Our starting design is a 72-residue minibinder, modelled against a DUF2141 domain-containing protein from Caulobacter, or possibly one domain of it.

The target sequence: MTLSKTLLAGLALAVLAAAPAARAQEALGDLTLSFPGLATKSGKVMIAVYDSAQGWAAGKAVRVAMAPASDSEPSAKIPALPTGTYAVRVFQDVDGDGKMSKNPFGLPTEPYGFSRDAMGQMGPPTFDDAAFEVKAGANAQTLHLK

The starting binder: SRERFEGLSPDELEAARMAAFEEVLARRGVEFDLNTSFDSASPEEQARLRAALDEYKREFGPEMVPNFEGFF

Here is the predicted structure of the unmutated complex.
Amino acid sequence: MTLSKTLLAGLALAVLAAAPAARAQEALGDLTLSFPGLATKSGKVMIAVYDSAQGWAAGKAVRVAMAPASDSEPSAKIPALPTGTYAVRVFQDVDGDGKMSKNPFGLPTEPYGFSRDAMGQMGPPTFDDAAFEVKAGANAQTLHLK
Amino acid sequence: SRERFEGLSPDELEAARMAAFEEVLARRGVEFDLNTSFDSASPEEQARLRAALDEYKREFGPEMVPNFEGFF
């Protein structure tokens, strides 16, 4: 049975021309992340962006990026984020193995940080502790890795 | 023992917990630079470090070990 409503796809294209422009304009912010004061210039800052507490707990980032640690002011841009609430984790991958090294006590041995410079007590902070708002247009966050 | 952790700021508590682990290492005769990763240690060193962590957990409680598992 051929779907006699394939014109719906054509009409949807016409409707898309009318509707999508308005949605795109209102929904998007650009986020610039800056990482001043790195103790070492080796490797790169690995960046993961989360948009919910559930994704934060599950390790399911909505964006990833990296910034070379060798820059005098390391930074990364995350473009076209829907407006809303976000939290960021970073670590400096000093040895290039793509993962965070830990000492025998369980503490990270590479620099790391969270948005808002949030701190946990028995480990990482909650999403809510690290959360910030992305608004339409330009947004900036500074994270200090320790 | 556990009273040494009472009333400390977050930074003081982190330092005190790590110092307590260093005391366990010293009692067991284990030398290890805690600025280096566990994965860089030889299998023999890893076994000694695990045993030291197990002794630490028995003495101070497992809740006194930082937990970053799965977070990076």
């Amino acid at each position: 049975m051929t779907l006699s409503k394939t014109l719906l796809a054509g009409l949807a294209l016409a409707v898309l021309a009318a509707a999508p422009a308005a949605r795109a304009q209102e929904a998007l912010g650009d986020l610039t992340l800056s990482f001043p004061g790195l103790a070492t210039k080796s490797g790169k800052v690995m960046i993961a962006v989360y948009d919910s507490a559930q994704g934060w707990a599950a390790g399911k980032a909505v964006r990833v990026a990296m910034a070379p640690a060798s820059d005098s002011e390391p930074s990364a841009k995350i473009p076209a984020l829907p407006t809303g609430t976000y939290a960021v984790r970073v670590f400096q991958d000093v040895d290039g193995d793509g993962k965070m090294s830990k000492n025998p006590f369980g503490l990270p041995t590479e620099p790391y940080g969270f948005s808002r410079d949030a701190m946990g007590q028995m480990g990482p902070p909650t999403f809510d502790d690290a959360a910030f708002e992305v608004k339409a247009g330009a947004n900036a966050q500074t994270l200090h890795l320790k | 023992s556990r009273e040494r952790f009472e009333g400390l700021s977050p930074d003081e508590l982190e330092a005190a917990r790590m110092a307590a682990f260093e005391e366990v290492l010293a009692r067991r005769g284990v030398e290890f630079d805690l600025n280096t990763s566990f994965d860089s240690a030889s299998p023999e060193e890893q076994a000694r470090l695990r045993a030291a962590l197990d002794e630490y957990k028995r003495e101070f409680g497992p809740e006194m070990v930082p937990n970053f598992e799965g977070f990076f």

The binder's two helices and neighbouring loops gather around the target's Pro104 and Phe105. Its tail forms a backbone hydrogen bond with target Met122, then lays Phe68, Phe71 and Phe72 across a surface that includes target Arg89, Phe91, Tyr112 and Phe114. All the structures and outcomes here are computed, and none is measured. We compare each variant with the best design so far.

## Positions 21, 34 and 71

Put simply, Phe21Leu + Leu34Met + Phe71Tyr is predicted to make the binder hold much less tightly. Originally, binder residues 21 and 34 both touch target Pro104, while Phe71 lies against target Arg89 and Phe114. The variant cannot be placed reliably, so we have no new contacts to explain the loss.

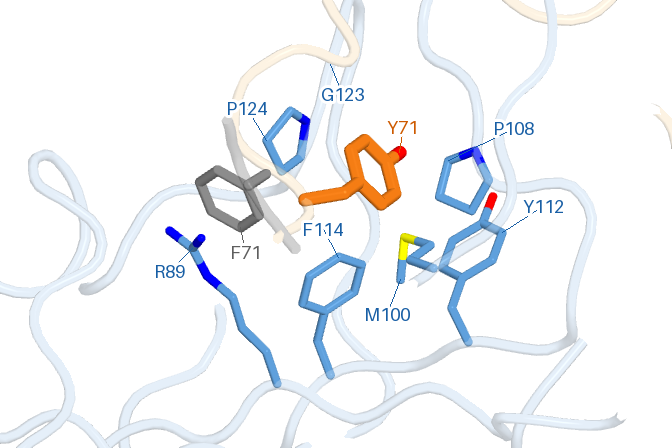
Phe71Tyr near target Arg89, Tyr112 and Phe114, with the old side chain gray, the new one orange and target residues blue, as in all close-ups. Only one of the repeated predictions is pictured each time, with dashes for its possible hydrogen bonds; the text goes by what most predictions agree on, which may be fewer bonds.

## Position 17

For Arg17Met, the predicted change in binding is an increase. This first-helix position touches target Phe105 and Met122 before and after, and uncharged methionine plausibly suits those greasy neighbours better. Binder Asp11, Leu13 and Leu53 also gain contacts, with target Met119, Met122 and Phe105 respectively. We carry Met17 forward.

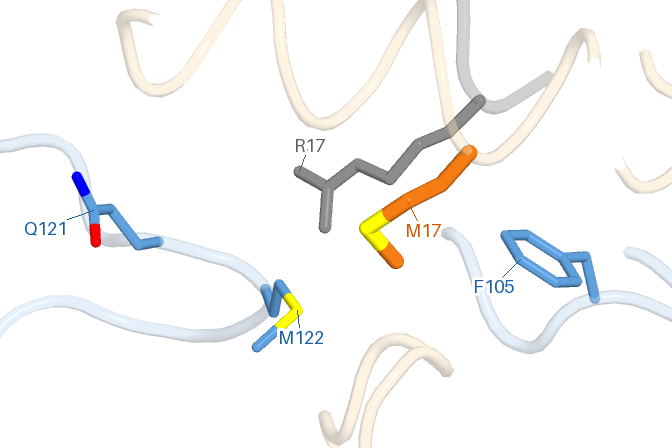
Arg17Met beside target Phe105 and Met122.

## Position 68

Let's talk about Phe68Asp. It is predicted to hurt binding. The tail's phenylalanine covers target Pro108, Tyr112, Gly123 and Pro124, whereas aspartate reaches only target Gly106. Binder Phe71 also loses its hold on target Arg89. A short, charged side chain seems a poor cover for this largely nonpolar patch.

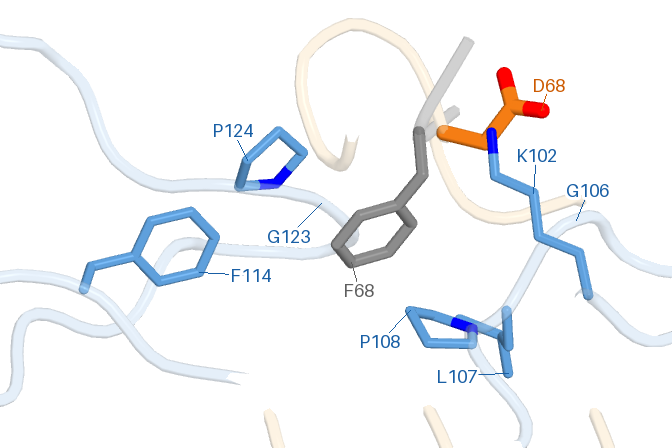
Phe68Asp with target Gly106, Pro108 and Pro124.

## Positions 66, 71 and 72

Pro66Asp + Phe71His + Phe72Tyr makes the modelled binder stick far less tightly. Aspartate gives up proline's contacts around target Phe105 and Leu107, histidine leaves target Phe114, and tyrosine leaves target Phe91. Next door, binder Asn67 loses its backbone bond to target Met122. The tail seems to sit differently, though we cannot single out one replacement.

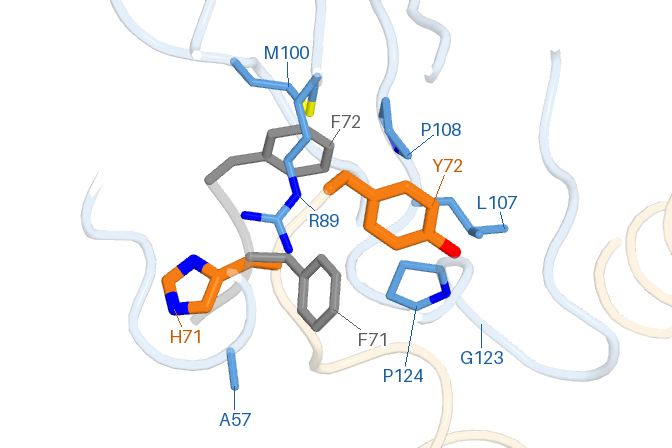
Phe72Tyr and Phe71His near target Arg89, Met100 and Pro124, with the old binder laid onto the new pose.

## Positions 56, 64 and 68

With Tyr56Phe + Met64Ala + Phe68Tyr, computed binding goes up. Residue 56, in the second helix, still meets target Phe105, and residue 64 stays peripheral. Tyr68 keeps the ring's contacts and adds a hydrogen bond to target Tyr112. That bond is an appealing explanation, but the replacements come together, and we keep all three.

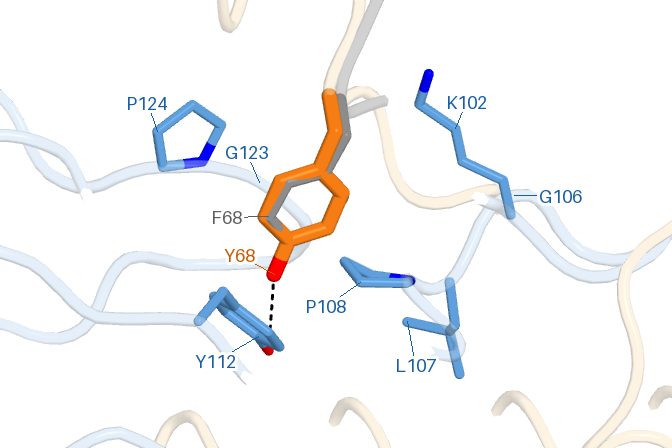
Phe68Tyr among target Pro108, Tyr112 and Pro124.

## Positions 11, 14 and 32

Consider Asp11Trp + Glu14Met + Phe32Trp, which is expected to hurt binding. Trp11 still touches target Met119 but cannot make aspartate's salt bridge to target Lys146. Residues 14 and 32 keep their partners, while binder Leu34 slips off target Pro104. Either loss could contribute.

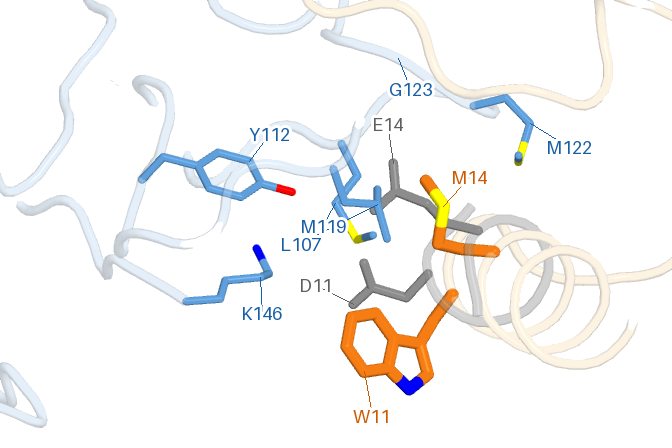
Glu14Met and Asp11Trp near target Leu107, Met119, Met122 and Lys146.

## Position 71

In short, Phe71Val is predicted to make the binder stick more tightly. In the best design so far, Phe71 engages only target Arg89. Valine keeps that contact, backbone hydrogen bond included, and also reaches target Phe114 and Pro124. The compact side chain may settle more easily here. Val71 stays.

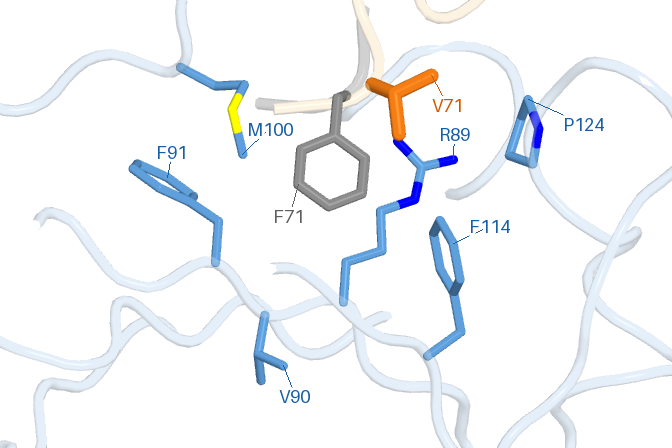
Phe71Val with target Arg89, Phe114 and Pro124.

## Position 37

The computed effect of Ser37Trp is a large decrease in binding. This loop serine only grazes target Ser101, Lys102, Asn103 and Thr109, and tryptophan rests against target Ser101. The contacts don't explain so large a drop, though bulk may be awkward beside this polar stretch.

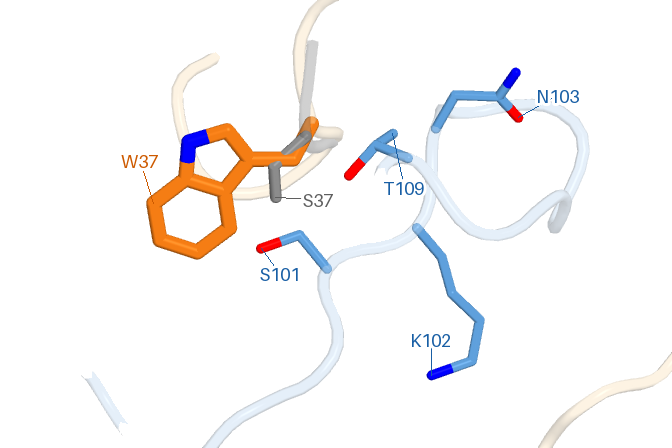
Ser37Trp beside target Ser101, Lys102, Asn103 and Thr109.

## Positions 14, 34 and 38

Let's look at Glu14Asp + Leu34Ala + Phe38Val. It hurts predicted binding badly. Each side chain shrinks: Asp14 no longer reaches target Leu107, and Ala34 leaves target Pro104, although Val38 still touches it. The backbone bonds to target Lys102 and Asn103 survive, suggesting that they need nonpolar packing alongside them.

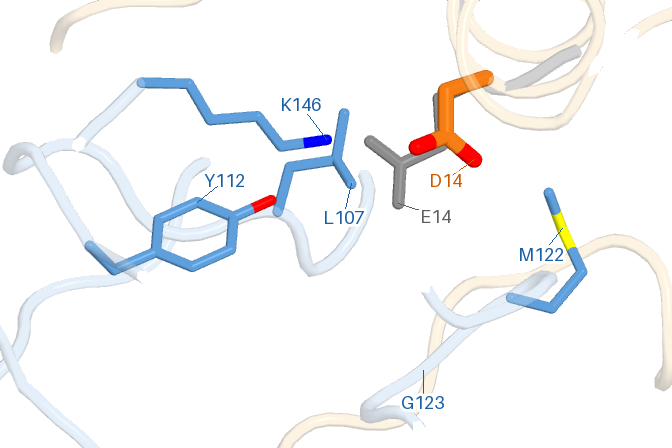
Glu14Asp near target Leu107 and Met122.

## Positions 34, 67 and 72

Simply put, Leu34Glu + Asn67Ser + Phe72Gln leaves the modelled binder far less able to stick. No dependable pose emerges. Leu34 normally meets target Pro104, Asn67 bonds through its backbone to target Met122, and Phe72 sits among target Val90, Phe91, Met100, Tyr112 and Phe114. Making two hydrophobic anchors polar is a plausible cause.

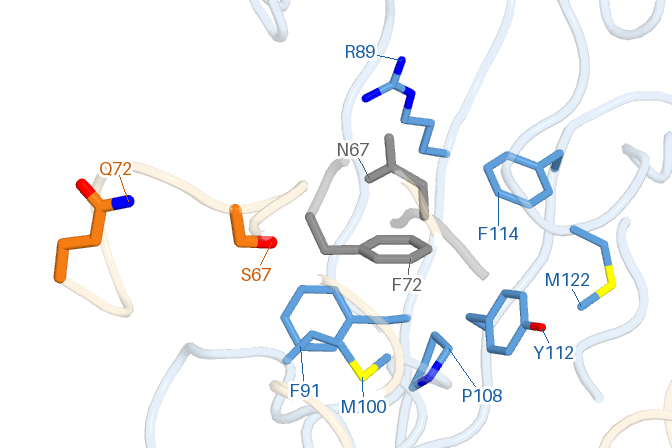
Phe72Gln and Asn67Ser near target Phe91, Phe114 and Met122, with the variant laid onto the earlier design's pose.

## Position 72

For Phe72Trp, predicted binding is essentially unchanged. Tryptophan keeps the final residue's partners, adds target Pro108 and forms a hydrogen bond to the backbone of target Val90. The pocket apparently accepts a larger ring, but extra contacts need not bring a gain. We keep Phe72.

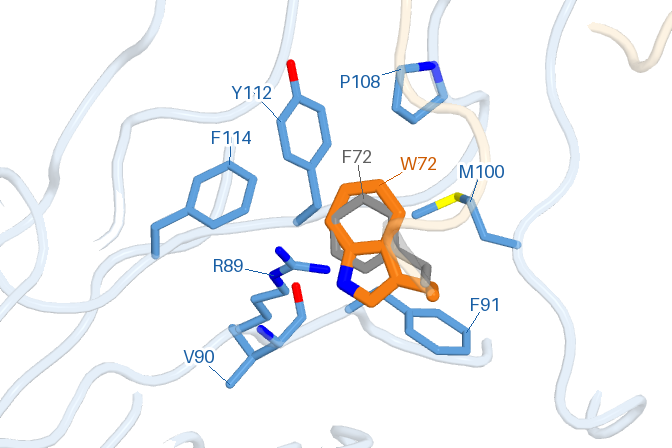
Phe72Trp among target Val90, Phe91, Met100 and Pro108.

## Positions 21, 32 and 72

Now take Phe21Trp + Phe32Leu + Phe72Asp, which is predicted to hurt binding severely. Binder residues 21, 32 and 34 all lose target Pro104. Asp72 bonds to the backbone of target Met100 but abandons target Val90, Tyr112 and Phe114. Both hydrophobic regions suffer, so the cause may be shared.

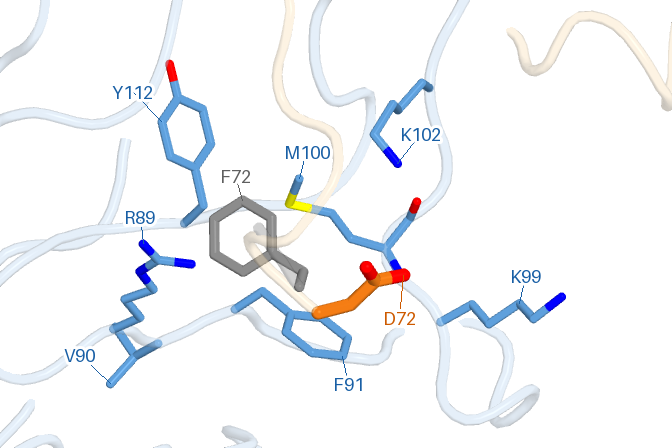
Phe72Asp near target Phe91, Lys99 and Met100.

## Position 63

With Glu63Leu, the binder is expected to stick about as before. Either side chain merely brushes target Met122, so added hydrophobicity probably has little to work with at this loop position. Glu63 remains.

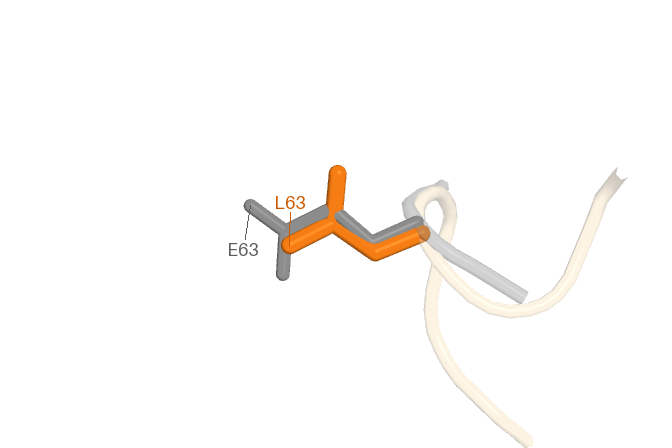
Glu63Leu, with no target residue close enough to be drawn.

## Position 21

The modelled change for Phe21Met is a decrease in binding. In the first helix, phenylalanine spans target Pro104 and Phe105, while methionine holds only the latter. Binder Met18 and Leu53 lose target Phe105 too. The flat ring may organize the packing around it.

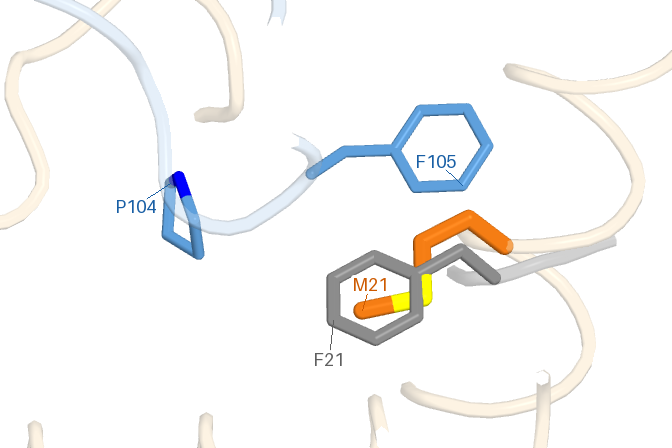
Phe21Met against target Pro104 and Phe105.

## Position 21 again

Let's talk about Phe21Ile. It hurts predicted binding greatly. Isoleucine also misses target Pro104. Binder Leu25 gains target Phe105, but binder Met17 loses it, and the salt bridge from binder Asp11 to target Lys146 disappears. Hydrophobicity alone seems insufficient here, and shape appears to matter.

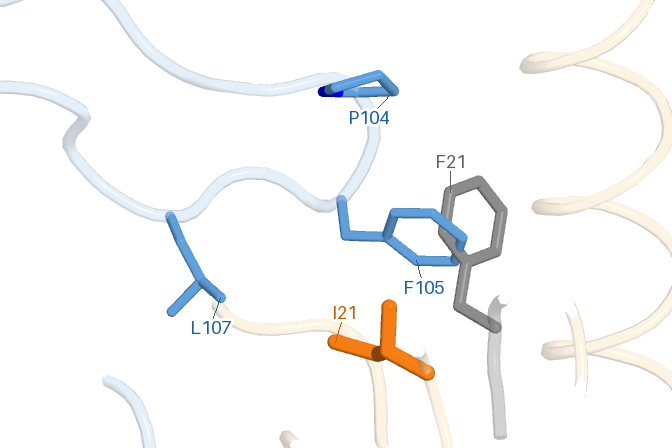
Phe21Ile near target Pro104, Phe105 and Leu107.

## Position 53

Put simply, Leu53Met leaves the predicted grip much as it was. Both side chains reach target Phe105 from the second helix. Binder Glu69 gains a salt bridge to target Lys102, while binder Val65 loses target Phe105. This position seems to tolerate a similar nonpolar residue, and we keep leucine.

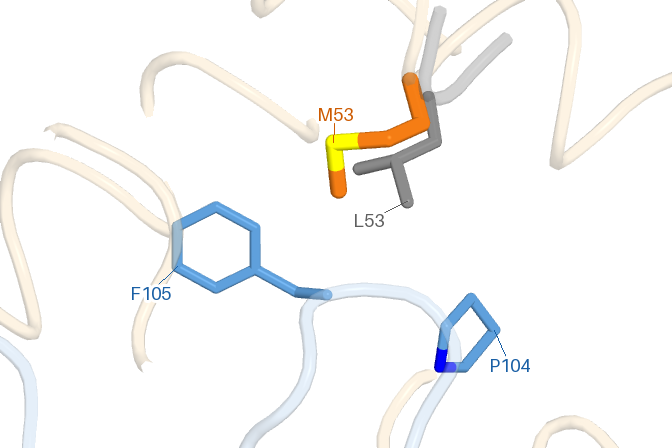
Leu53Met beside target Pro104 and Phe105.

## Positions 40, 68 and 71

For Ser40Glu + Tyr68Phe + Val71Phe, computed binding falls. Residue 40 has no lasting target contact either way. Phe68 lacks the hydrogen bond to target Tyr112, and Phe71 trades target Phe114 for target Trp56. This fits the earlier preference for valine, without isolating the hydroxyl's contribution.

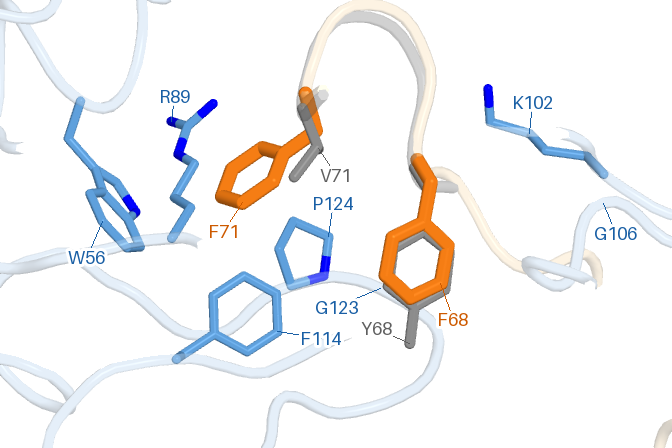
Tyr68Phe and Val71Phe near target Trp56, Arg89, Phe114 and Pro124.

## Position 8

Consider Leu8Tyr. It makes no appreciable difference to predicted binding. Neither side chain engages the target consistently from this loop. The salt bridge between binder Glu69 and target Lys102 appears again, still without a gain, and Leu8 stays.

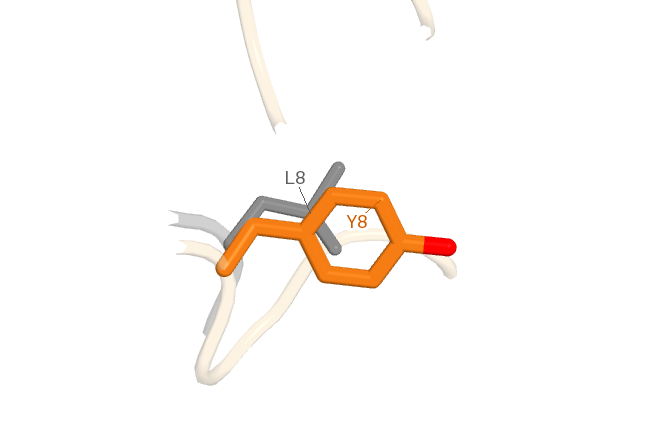
Leu8Tyr, with no target residue near enough to be drawn.

## Positions 36, 37 and 65

In short, Thr36His + Ser37Tyr + Val65Leu is predicted to make the binder stick far less tightly. Thr36 and Ser37 skim the target loop around Lys102 and Asn103, and Val65 touches target Phe105. The variant finds no trustworthy placement. Crowding would fit the Ser37Trp result, but that remains an inference.

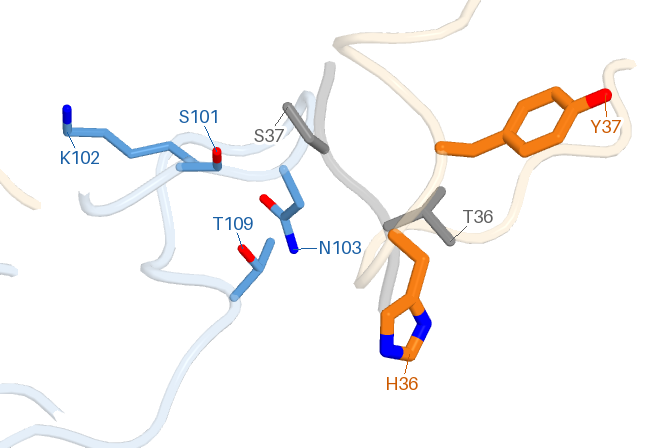
Ser37Tyr and Thr36His near target Ser101, Lys102, Asn103 and Thr109, with the variant laid onto the earlier design's pose.

## What this target wants

The best design overall carries Arg17Met + Tyr56Phe + Met64Ala + Phe68Tyr + Phe71Val. Its interface is confidently modelled, and its predicted binding is far better than the start's.

The final binder: SRERFEGLSPDELEAAMMAAFEEVLARRGVEFDLNTSFDSASPEEQARLRAALDEFKREFGPEAVPNYEGVF

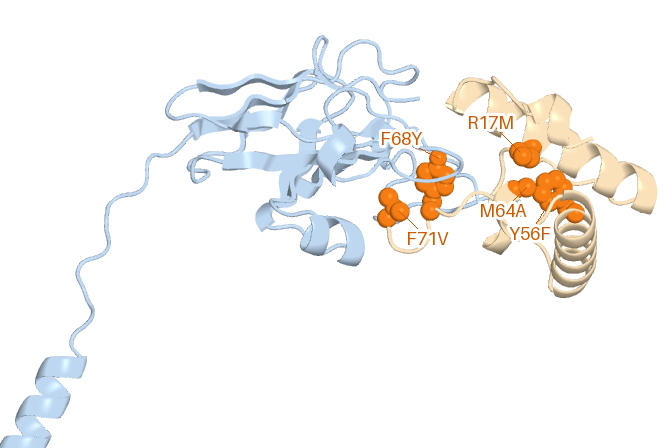
The whole final complex, with the target pale blue, the binder pale orange and side chains that differ from the start as orange spheres.

The predictions favor a nonpolar cradle for target Pro104 and Phe105. Binder Phe21 spans both, supported by Phe32, Leu34, Phe38, Leu53, Phe56 and Pro66, and methionine is preferred to arginine at 17. The best design also retains backbone bonds from binder residues 34, 38, 67 and 71, and Asp11's salt bridge to target Lys146.

Along the binder's tail, they favor an aromatic ring at 68, possibly tyrosine for its bond to target Tyr112, compact valine at 71, and phenylalanine or tryptophan at 72.

They argue against replacing Phe21, placing aspartate at 68 or adding bulk at 37, and, on the weaker evidence of combined replacements, against charged or polar side chains at 34, 66 and 72. Making peripheral positions such as 8 and 63 bulkier or greasier brings no predicted benefit.